Biochemist: The site on YceD, a large ribosomal RNA subunit accumulation protein from Allopseudospirillum japonicum, mixes greasy side chains with acids and exposed backbone. How does a nanobody cover the grease without stranding the polar groups?

The target sequence: MFTEQLPLRVDPYKMAKAASEFQTSLSLADLTRVAELLTHTQGVLTLQLSFAIDPQGIRTISGHIQGEVEVLCQRCLQPMPWTLDSEFTWGIVHQDADAANLPRAYEPVVLEGEELELLPVLEDEVILSLPQAPYHKAGDCKLDLSQVHVEETASKAAPSKENPFSVLKKLKQKH

The starting nanobody: QVQLQESGGGLVQAGGSLRLSCAASGNTGGIVWMGWYRQAPGKEREFVAAIIGDTILLYADSVKGRFTISRDNAKNTVYLQMNSLKPEDTAVYYCASEGGYYWGQGTQVTVSS

Folding the sequences together gives this model.
């Protein structure tokens, strides 16, 4: 496994002028907001980024994130695999109002200074690529939650039956 | 990458208790789901109990109220306290993580009447 350090902060204007490109790995353990949605943090995602200036002068960041992660099935509360394969193009703007002027294919990224922090925006992209309510295909779940008692140990009476989605949120928001 | 080692099985009379332990080692970072399955002779492996994170506990109907699952994150160990044991609890008990992706070798529990 090779890795190339992702810059924490970049000047997207300088990078676009240089037509900079990156191909690197992102450790799941370093993606802390993403990790809150996963059942483990073993492994990496592959990241490709390309900075450019489009024909209309818009500074863009094109990227491709690939990898496999594991999420919690909301029906049976058992882990299931999920393949990430997200392509995106960001258009750099300086104000929210300027987002309306971007081509619809570009997602706006508001630059509030001279540098952009790449990791938070990359994490947002990964989170948007995750299913909001993942489920195994019908019949593939190994547990039928109607046949399983669910309890919570946090000082209160155990819930009688919980929505699997809310169970995952409770686990990931404990601190 | 993850190794699971069970211990605590044995022979016990009906009505008795046993405590199983499952120690996890290797690349254990961020593992959220750990649990227990059991397999009696001639039967399919069945779910017993699981702990998700530190706080959400799952129990099969057949063991609710008699078995308690718990976790010690400092030791990377999950425990199954089995009380009021019945002969039908006789099985090989397997520790599992990640919903059954990693398995231990199993520990025999025999409940005599």
């Amino acid at each position: 496994m090779f890795t190339e350090q992702l810059p924490l902060r970049v000047d997207p204007y300088k990078m676009a002028k240089a037509a900079s490109e990156f191909q690197t790995s992102l450790s799941l353990a370093d993606l802390t907001r993403v990790a809150e949605l996963l059942t483990h943090t073993q492994g990496v995602l592959t990241l490709q980024l390309s900075f450019a200036i489009d024909p209309q002068g818009i500074r863009t960041i094109s990227g491709h994130i690939q990898g496999e992660v594991e999420v919690l099935c909301q029906r049976c509360l058992q882990p299931m695999p999920w393949t990430l394969d997200s392509e995106f193009t960001w258009g750099i703007v300086h104000q929210d109002a300027d987002a309306a002027n971007l081509p619809r294919a570009y997602e706006p990224v508001v630059l509030e200074g001279e540098e952009l922090e790449l990791l938070p925006v990359l994490e947002d992209e990964v989170i948007l690529s995750l299913p909001q309510a993942p489920y195994h295909k019908a019949g593939d779940c190994k547990l039928d939650l109607s046949q399983v008692h669910v309890e919570e140990t946090a000082s209160k009476a155990a819930p009688s039956k919980e929505n699997p989605f809310s169970v995952l949120k409770k686990l990931k928001q404990k601190h | 990458q993850v190794q699971l080692q069970e211990s605590g099985g044995g022979l016990v009379q009906a009505g008795g208790s046993l405590r199983l332990s499952c120690a996890a080692s290797g690349n254990t970072g961020g593992i959220v789901w750990m649990g227990w399955y059991r397999q009696a002779p001639g039967k399919e492996r069945e779910f017993v109990a699981a702990i998700i994170g530190d706080t959400i506990l799952l129990y099969a109907d057949s063991v609710k109220g008699r078995f308690t699952i718990s976790r010690d994150n400092a030791k990377n160990t999950v425990y199954l306290q089995m009380n009021s044991l019945k002969p039908e609890d006789t099985a090989v008990y397997y520790c599992a993580s990640e919903g059954g992706y990693y398995w231990g070798q199993g520990t025999q529990v025999t409940v005599s009447s």

Structural biologist: Every structure and binding outcome here is a computed prediction, not a measurement. Numbering runs sequentially along each chain, with no antibody scheme. Initially, the binder's CDR1 lies against target T39 to Q42, and its CDR2 region pairs backbones with target H149 to T153.

Biochemist: The first round substitutes binder G to S at position 30, I to L at 52 and Y to R at 59. Predicted gain, loss or no change?

Structural biologist: A loss. Binder G30 only grazes the target, but I52 rests on target L72 and L77, and Y59 on E151. The variant has no reliable placement, so no single substitution can be blamed.

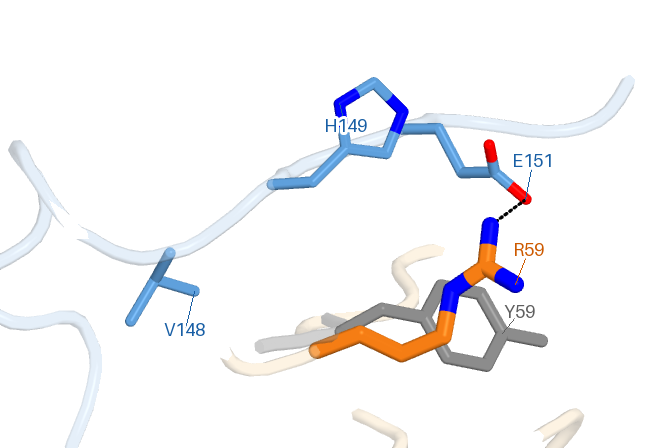
Y to R at 59 near target V148, H149 and E151, with the old side chain gray, the new orange and target residues blue. In every panel, a dashed line is a polar contact in that particular model; a bond that most other predictions lack is treated as absent in the text.

Biochemist: With G to H at position 29, I to S at 56 and L to A at 57, is predicted binding tightened or loosened?

Structural biologist: Loosened, by the look of it. Binder I56 and L57 lean on target E152 and T153. Shrinking both may remove cover from the paired backbones, though the variant's position is uncertain.

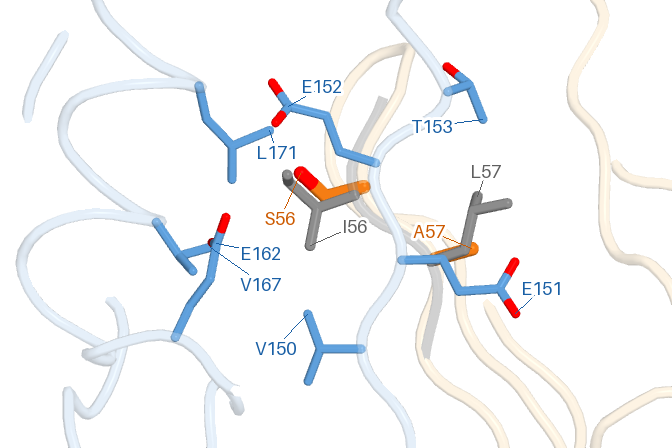
I to S at 56 and L to A at 57, overlaid on the earlier pose, near target V150 to T153.

Biochemist: In which direction does N to Y at position 27 push predicted binding?

Structural biologist: Nowhere much. The tyrosine gives up a backbone hydrogen bond to target Q42, and binder I52 leaves target L77. A new backbone bond from binder G30 to target T41 may compensate.

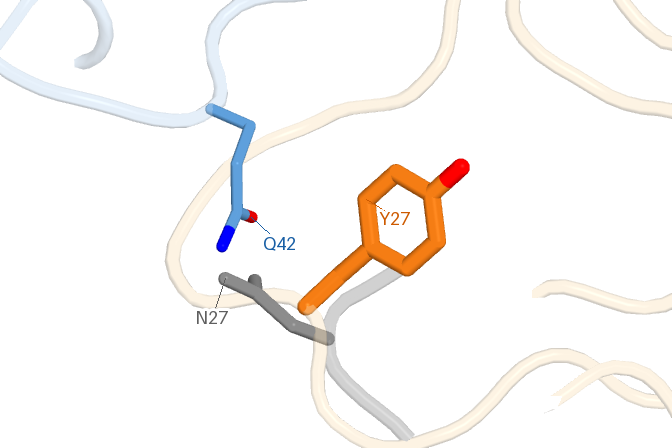
N to Y at 27 beside target Q42.

Biochemist: Is G to T at position 30, W to I at 33 and E to Y at 98 predicted to bind worse than the running best?

Structural biologist: Yes, worse, with no dependable pose. Binder W33 covers target Q78 and P79 and hydrogen-bonds to the L77 backbone. Isoleucine has neither ring nor donor, which may matter, though the other substitutions could contribute.

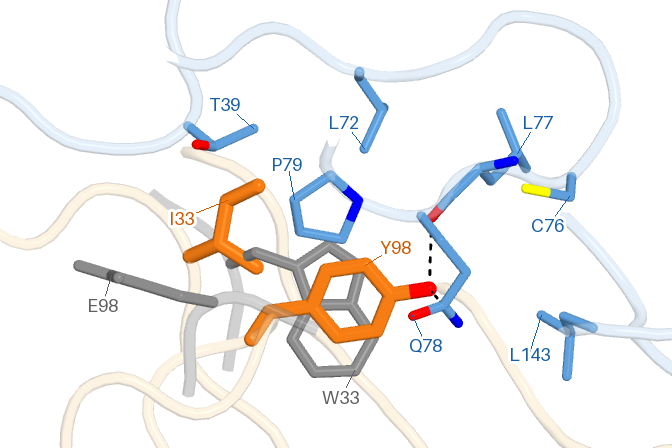
E to Y at 98 and W to I at 33, with target T39, L72 and L77 to P79.

Biochemist: Would G to V at position 30 alone likely compromise the binder's hold?

Structural biologist: Unlikely; the predicted hold stays about the same. The glycine skims target T39 to T41, and the valine variant cannot be placed reliably, so contacts explain little.

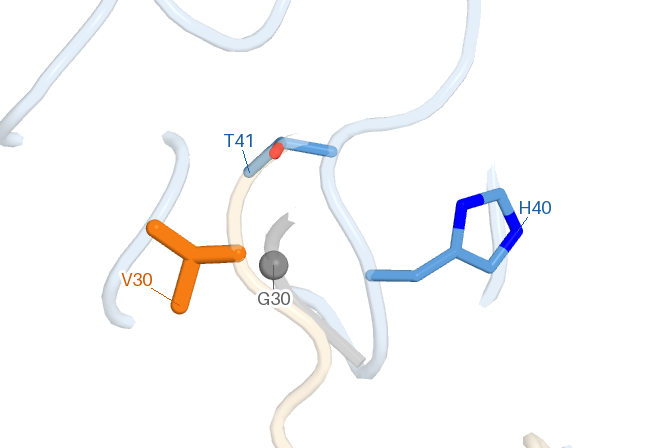
G to V at 30 beside target H40 and T41.

Biochemist: Gain, loss or no change from N to L at position 27, I to Y at 31 and V to I at 32?

Structural biologist: No real change is predicted. Binder L27 still touches target Q42, and Y31 finds no lasting partner. Binder I32 reaches target L171 but lacks the valine's backbone bond to T39, perhaps an even trade.

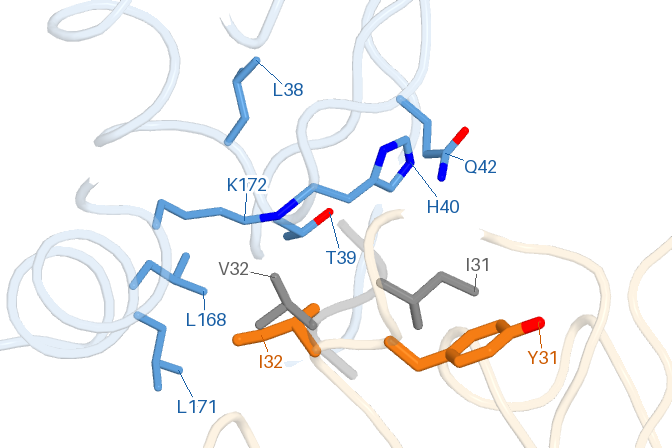
V to I at 32 and I to Y at 31, near target T39, H40 and L171.

Biochemist: With I to L at position 56, E to G at 98 and G to A at 99, does binding tighten or loosen?

Structural biologist: It tightens in the prediction, and this becomes the running best. Binder residue 56 shifts from target E152 to the nonpolar V150. Removing binder E98 costs contact with target H40 but takes an acid away from target E70, plausibly easing repulsion. Binder A99 bonds to E70 through its backbone and sits on target P79 and M80. Their separate shares are unknown.

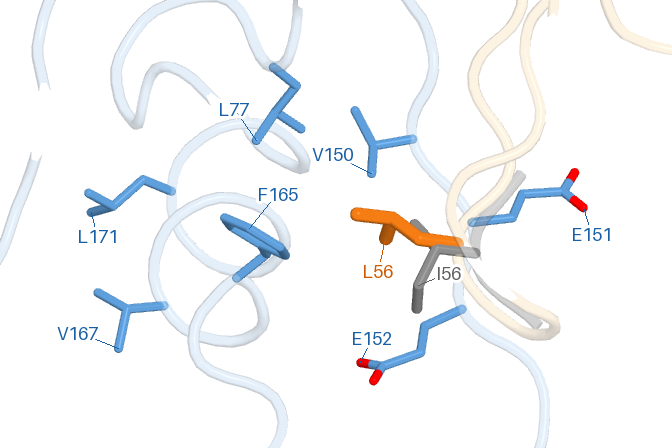
I to L at 56 near target L77, V150 and E152.

Biochemist: On this background, which way does N to Y at position 27 push binding?

Structural biologist: It is expected to stay put. The tyrosine only brushes target H40 and Q42. Binder T28 gains a backbone bond to Q42 while G29 loses one to target T41.

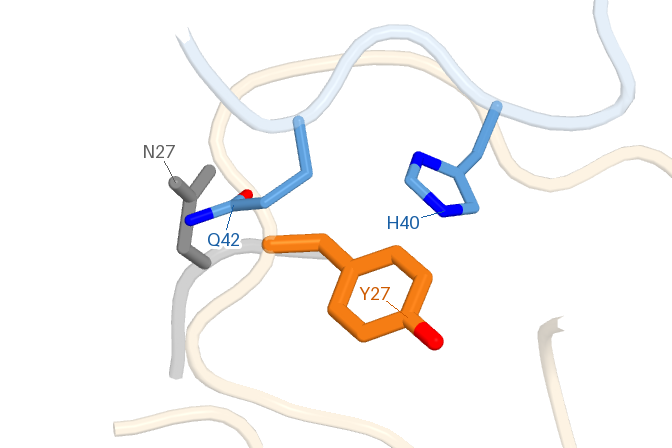
N to Y at 27 beside target H40 and Q42.

Biochemist: Is N to Y at position 27 with T to L at 55 and L to Y at 58 worse than the running best?

Structural biologist: Yes, predicted to be far worse, with no trustworthy pose. Y27 alone is neutral, so suspicion falls on CDR2. Binder T55 pairs with target T153, and L58 nestles against target L77 and V148, where tyrosine may be too bulky.

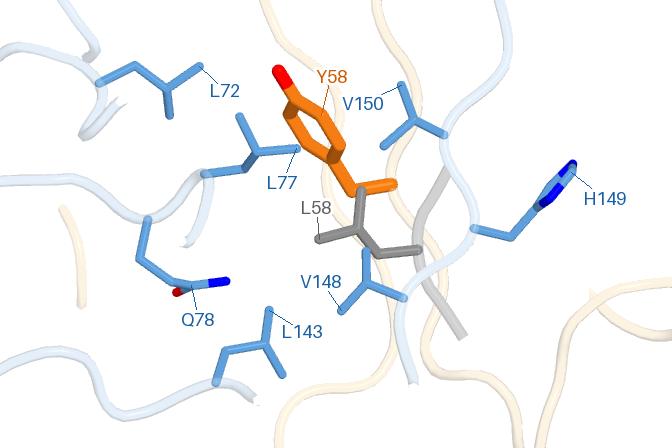
L to Y at 58 among target L77, V148 and V150.

Biochemist: Would T to I at position 55, L to Q at 57 and L to R at 58 compromise the hold?

Structural biologist: Very likely; the predicted loss is large and the placement uncertain. Binder T55 and L57 pair with target T153 and E151, and arginine would bring charge to the greasy patch under L58.

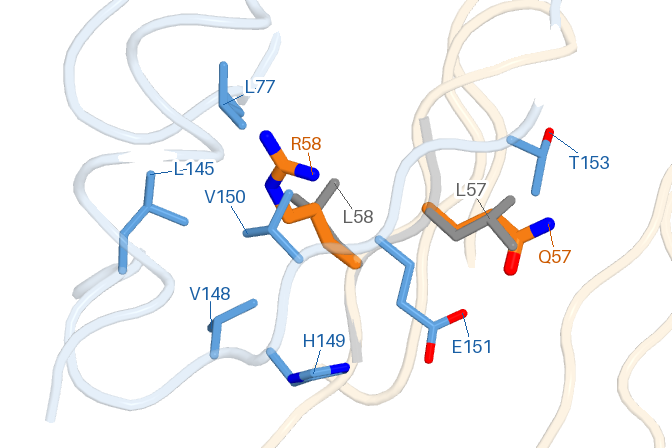
L to R at 58 and L to Q at 57, overlaid on the earlier pose, near target L77, V148 and E151.

Biochemist: Gain, loss or no change from T to I at position 28, G to V at 30 and V to N at 32?

Structural biologist: A predicted gain, and all three carry forward. Binder N32 keeps the backbone pairing with target T39, touches F165 and adds hydrogen bonds to the backbone of A35 and L38, which valine's side chain cannot make. Binder V30 takes over from G29 in bonding to target T41. Binder I28 just grazes target Q42, which N27 stops leaning on. V30 alone is neutral on the starting design, so it may need this context.

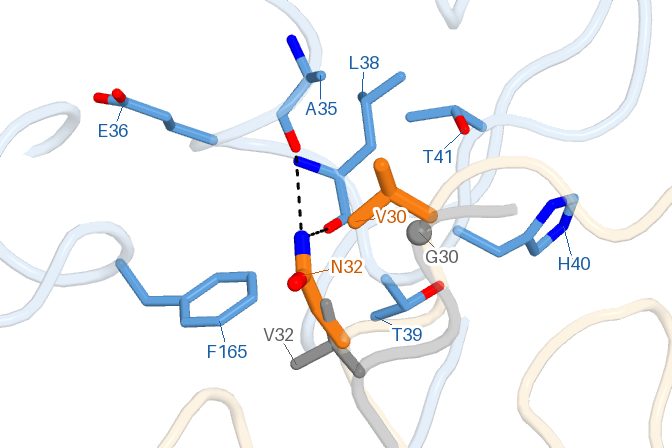
V to N at 32 and G to V at 30, with target A35, L38, T39 and T41.

Biochemist: With Y to T at position 59, is binding tightened or loosened?

Structural biologist: Seemingly neither, in the model. The ring's contacts with target H149 and E151 go, but the backbone bond to H149 stays, and binder D61 gains contacts with target V148 and H149. The ring appears dispensable.

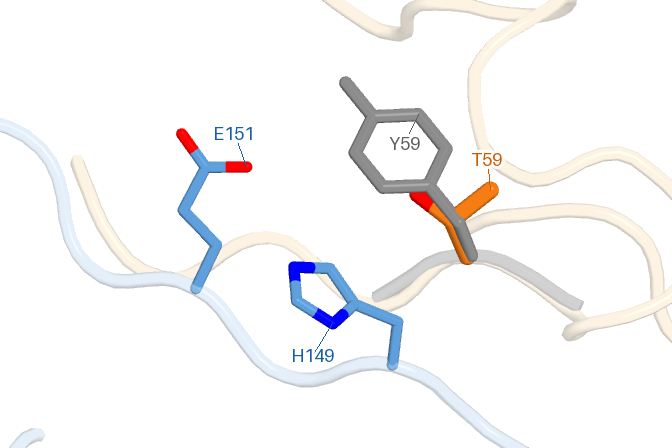
Y to T at 59 beside target H149 and E151.

Biochemist: In which direction does L to V at position 56 push predicted binding?

Structural biologist: Sharply downward. The leucine lightly touches target L77, V150, E151, E152 and N163; valine reaches only V150 and E151. Binder T55 also stops resting on target T153 and S155. Leucine's reach may help seat this stretch, though such light contacts hardly explain so large a drop.

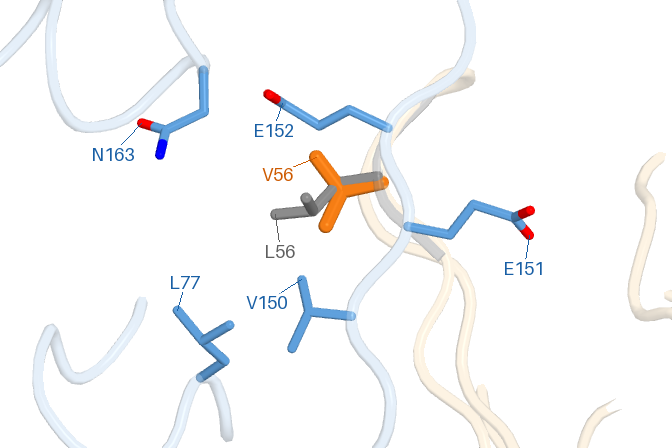
L to V at 56 near target L77, V150, E151 and N163.

Biochemist: Is D to E at position 54 with L to Y at 58 worse than the running best?

Structural biologist: Yes, far worse in the prediction, and not reliably placed. Binder D54 scarcely meets target T153, whereas L58 fits against target L77, V148 and V150, making the tyrosine the likelier cause.

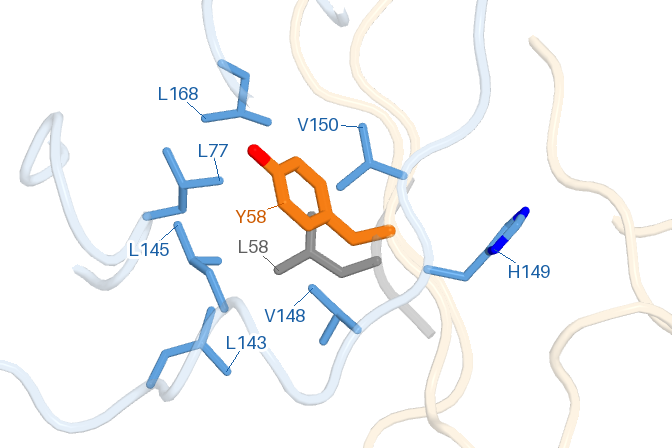
L to Y at 58 near target L77, L145, V148 and V150.

Biochemist: Would I to T at position 28, I to T at 52 and L to I at 56 compromise the hold?

Structural biologist: Yes, a severe weakening is predicted, with no clear pose. Binder I28 makes little contact, but I52 lies on target L72 and F165, a poor setting for a hydroxyl. Isoleucine at 56 branches near the backbone, as valine does, and may also fit less well.

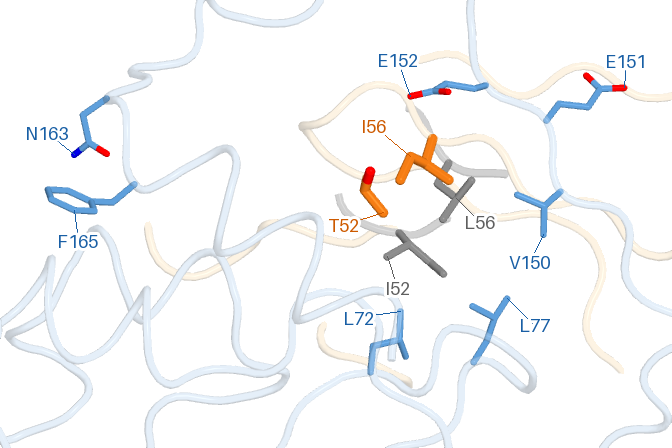
L to I at 56 and I to T at 52, near target L72, V150 and F165.

Biochemist: Gain, loss or no change from G to E at position 100 and Y to N at 101?

Structural biologist: A predicted gain, giving a new running best. Neither position keeps steady contact with the target, before or after. Binder Y102 newly settles on target Q42, so the effect may come indirectly through the shape of CDR3.

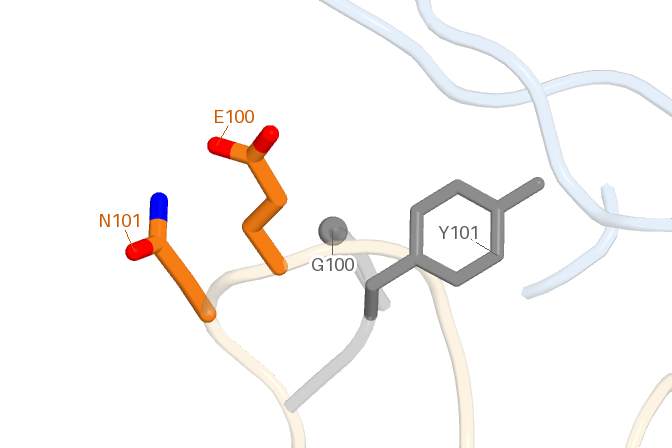
Y to N at 101 and G to E at 100, with the old binder overlaid on the new pose and no target residue near enough to draw.

Biochemist: With I to M at position 31 and L to F at 58, is predicted binding tightened or loosened?

Structural biologist: Much loosened, and the pose is uncertain. Binder I31 is peripheral, while L58 sits on target L77 and V148. Phenylalanine is greasy too, so shape may matter here as well as polarity.

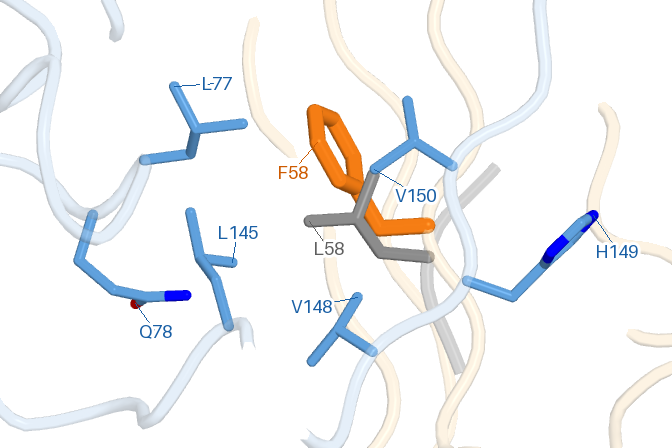
L to F at 58 among target L77, V148 and V150.

Biochemist: Which way does W to F at position 33 push predicted binding?

Structural biologist: Upward, and it is kept. Phenylalanine loses the hydrogen bond to the target L77 backbone, but retains T39 and P79 and adds L72, while binder A99 gains contact with P79. The smaller ring seems to fit well enough to outweigh the lost bond.

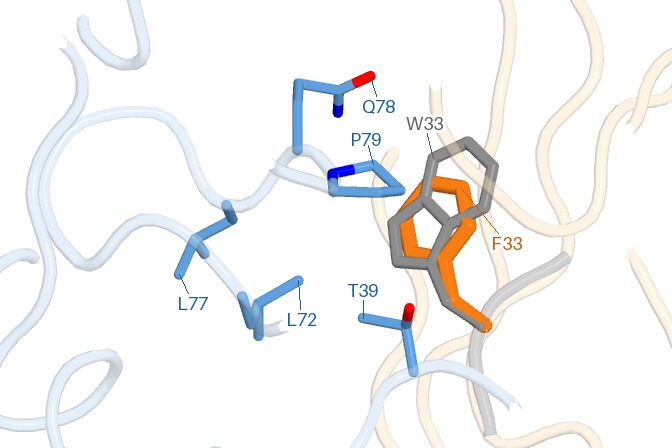
W to F at 33 with target T39, L72, L77 and P79.

Biochemist: Which design is best overall?

Structural biologist: That one, with a confidently modelled interface and far better predicted binding than the start. It carries I28, V30, N32, F33, L56, G98, A99, E100 and N101.

Its sequence: QVQLQESGGGLVQAGGSLRLSCAASGNIGVINFMGWYRQAPGKEREFVAAIIGDTLLLYADSVKGRFTISRDNAKNTVYLQMNSLKPEDTAVYYCASGAENYWGQGTQVTVSS

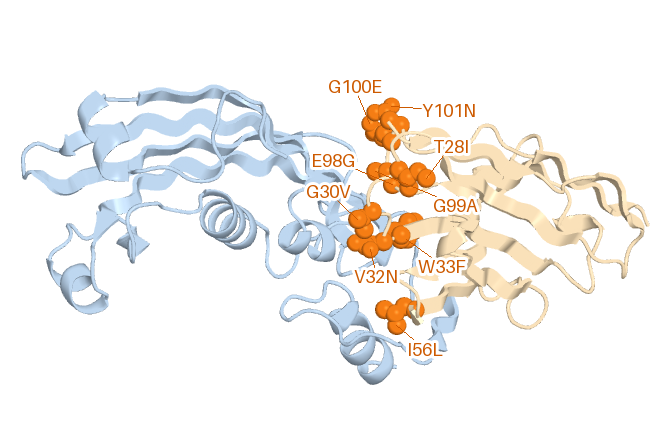
The final complex, target pale blue and binder pale orange, with side chains that differ from the start as orange spheres.

Biochemist: What does this target want from a binder?

Structural biologist: The predictions favor backbone pairing on two fronts: binder 30, 32 and 33 with target T41 and T39, and binder 55, 57, 59 and 61 with target T153, E151, H149 and Q147. They favor closely fitted nonpolar side chains: phenylalanine at 33 on target L72 and P79, isoleucine at 52 on L72 and F165, leucine at 56 by E152 and L168, and leucine at 58 on L77 and V148.

The favored design also offers asparagine at 32 to the target backbone and small, uncharged residues at 98 and 99 near target E70, though those arrive in groups. Positions 27 and 59 tolerate the single changes tried. The predictions argue against valine at 56 and, less directly, against an acid at 98, a polar residue at 52, and rings or charge at 58.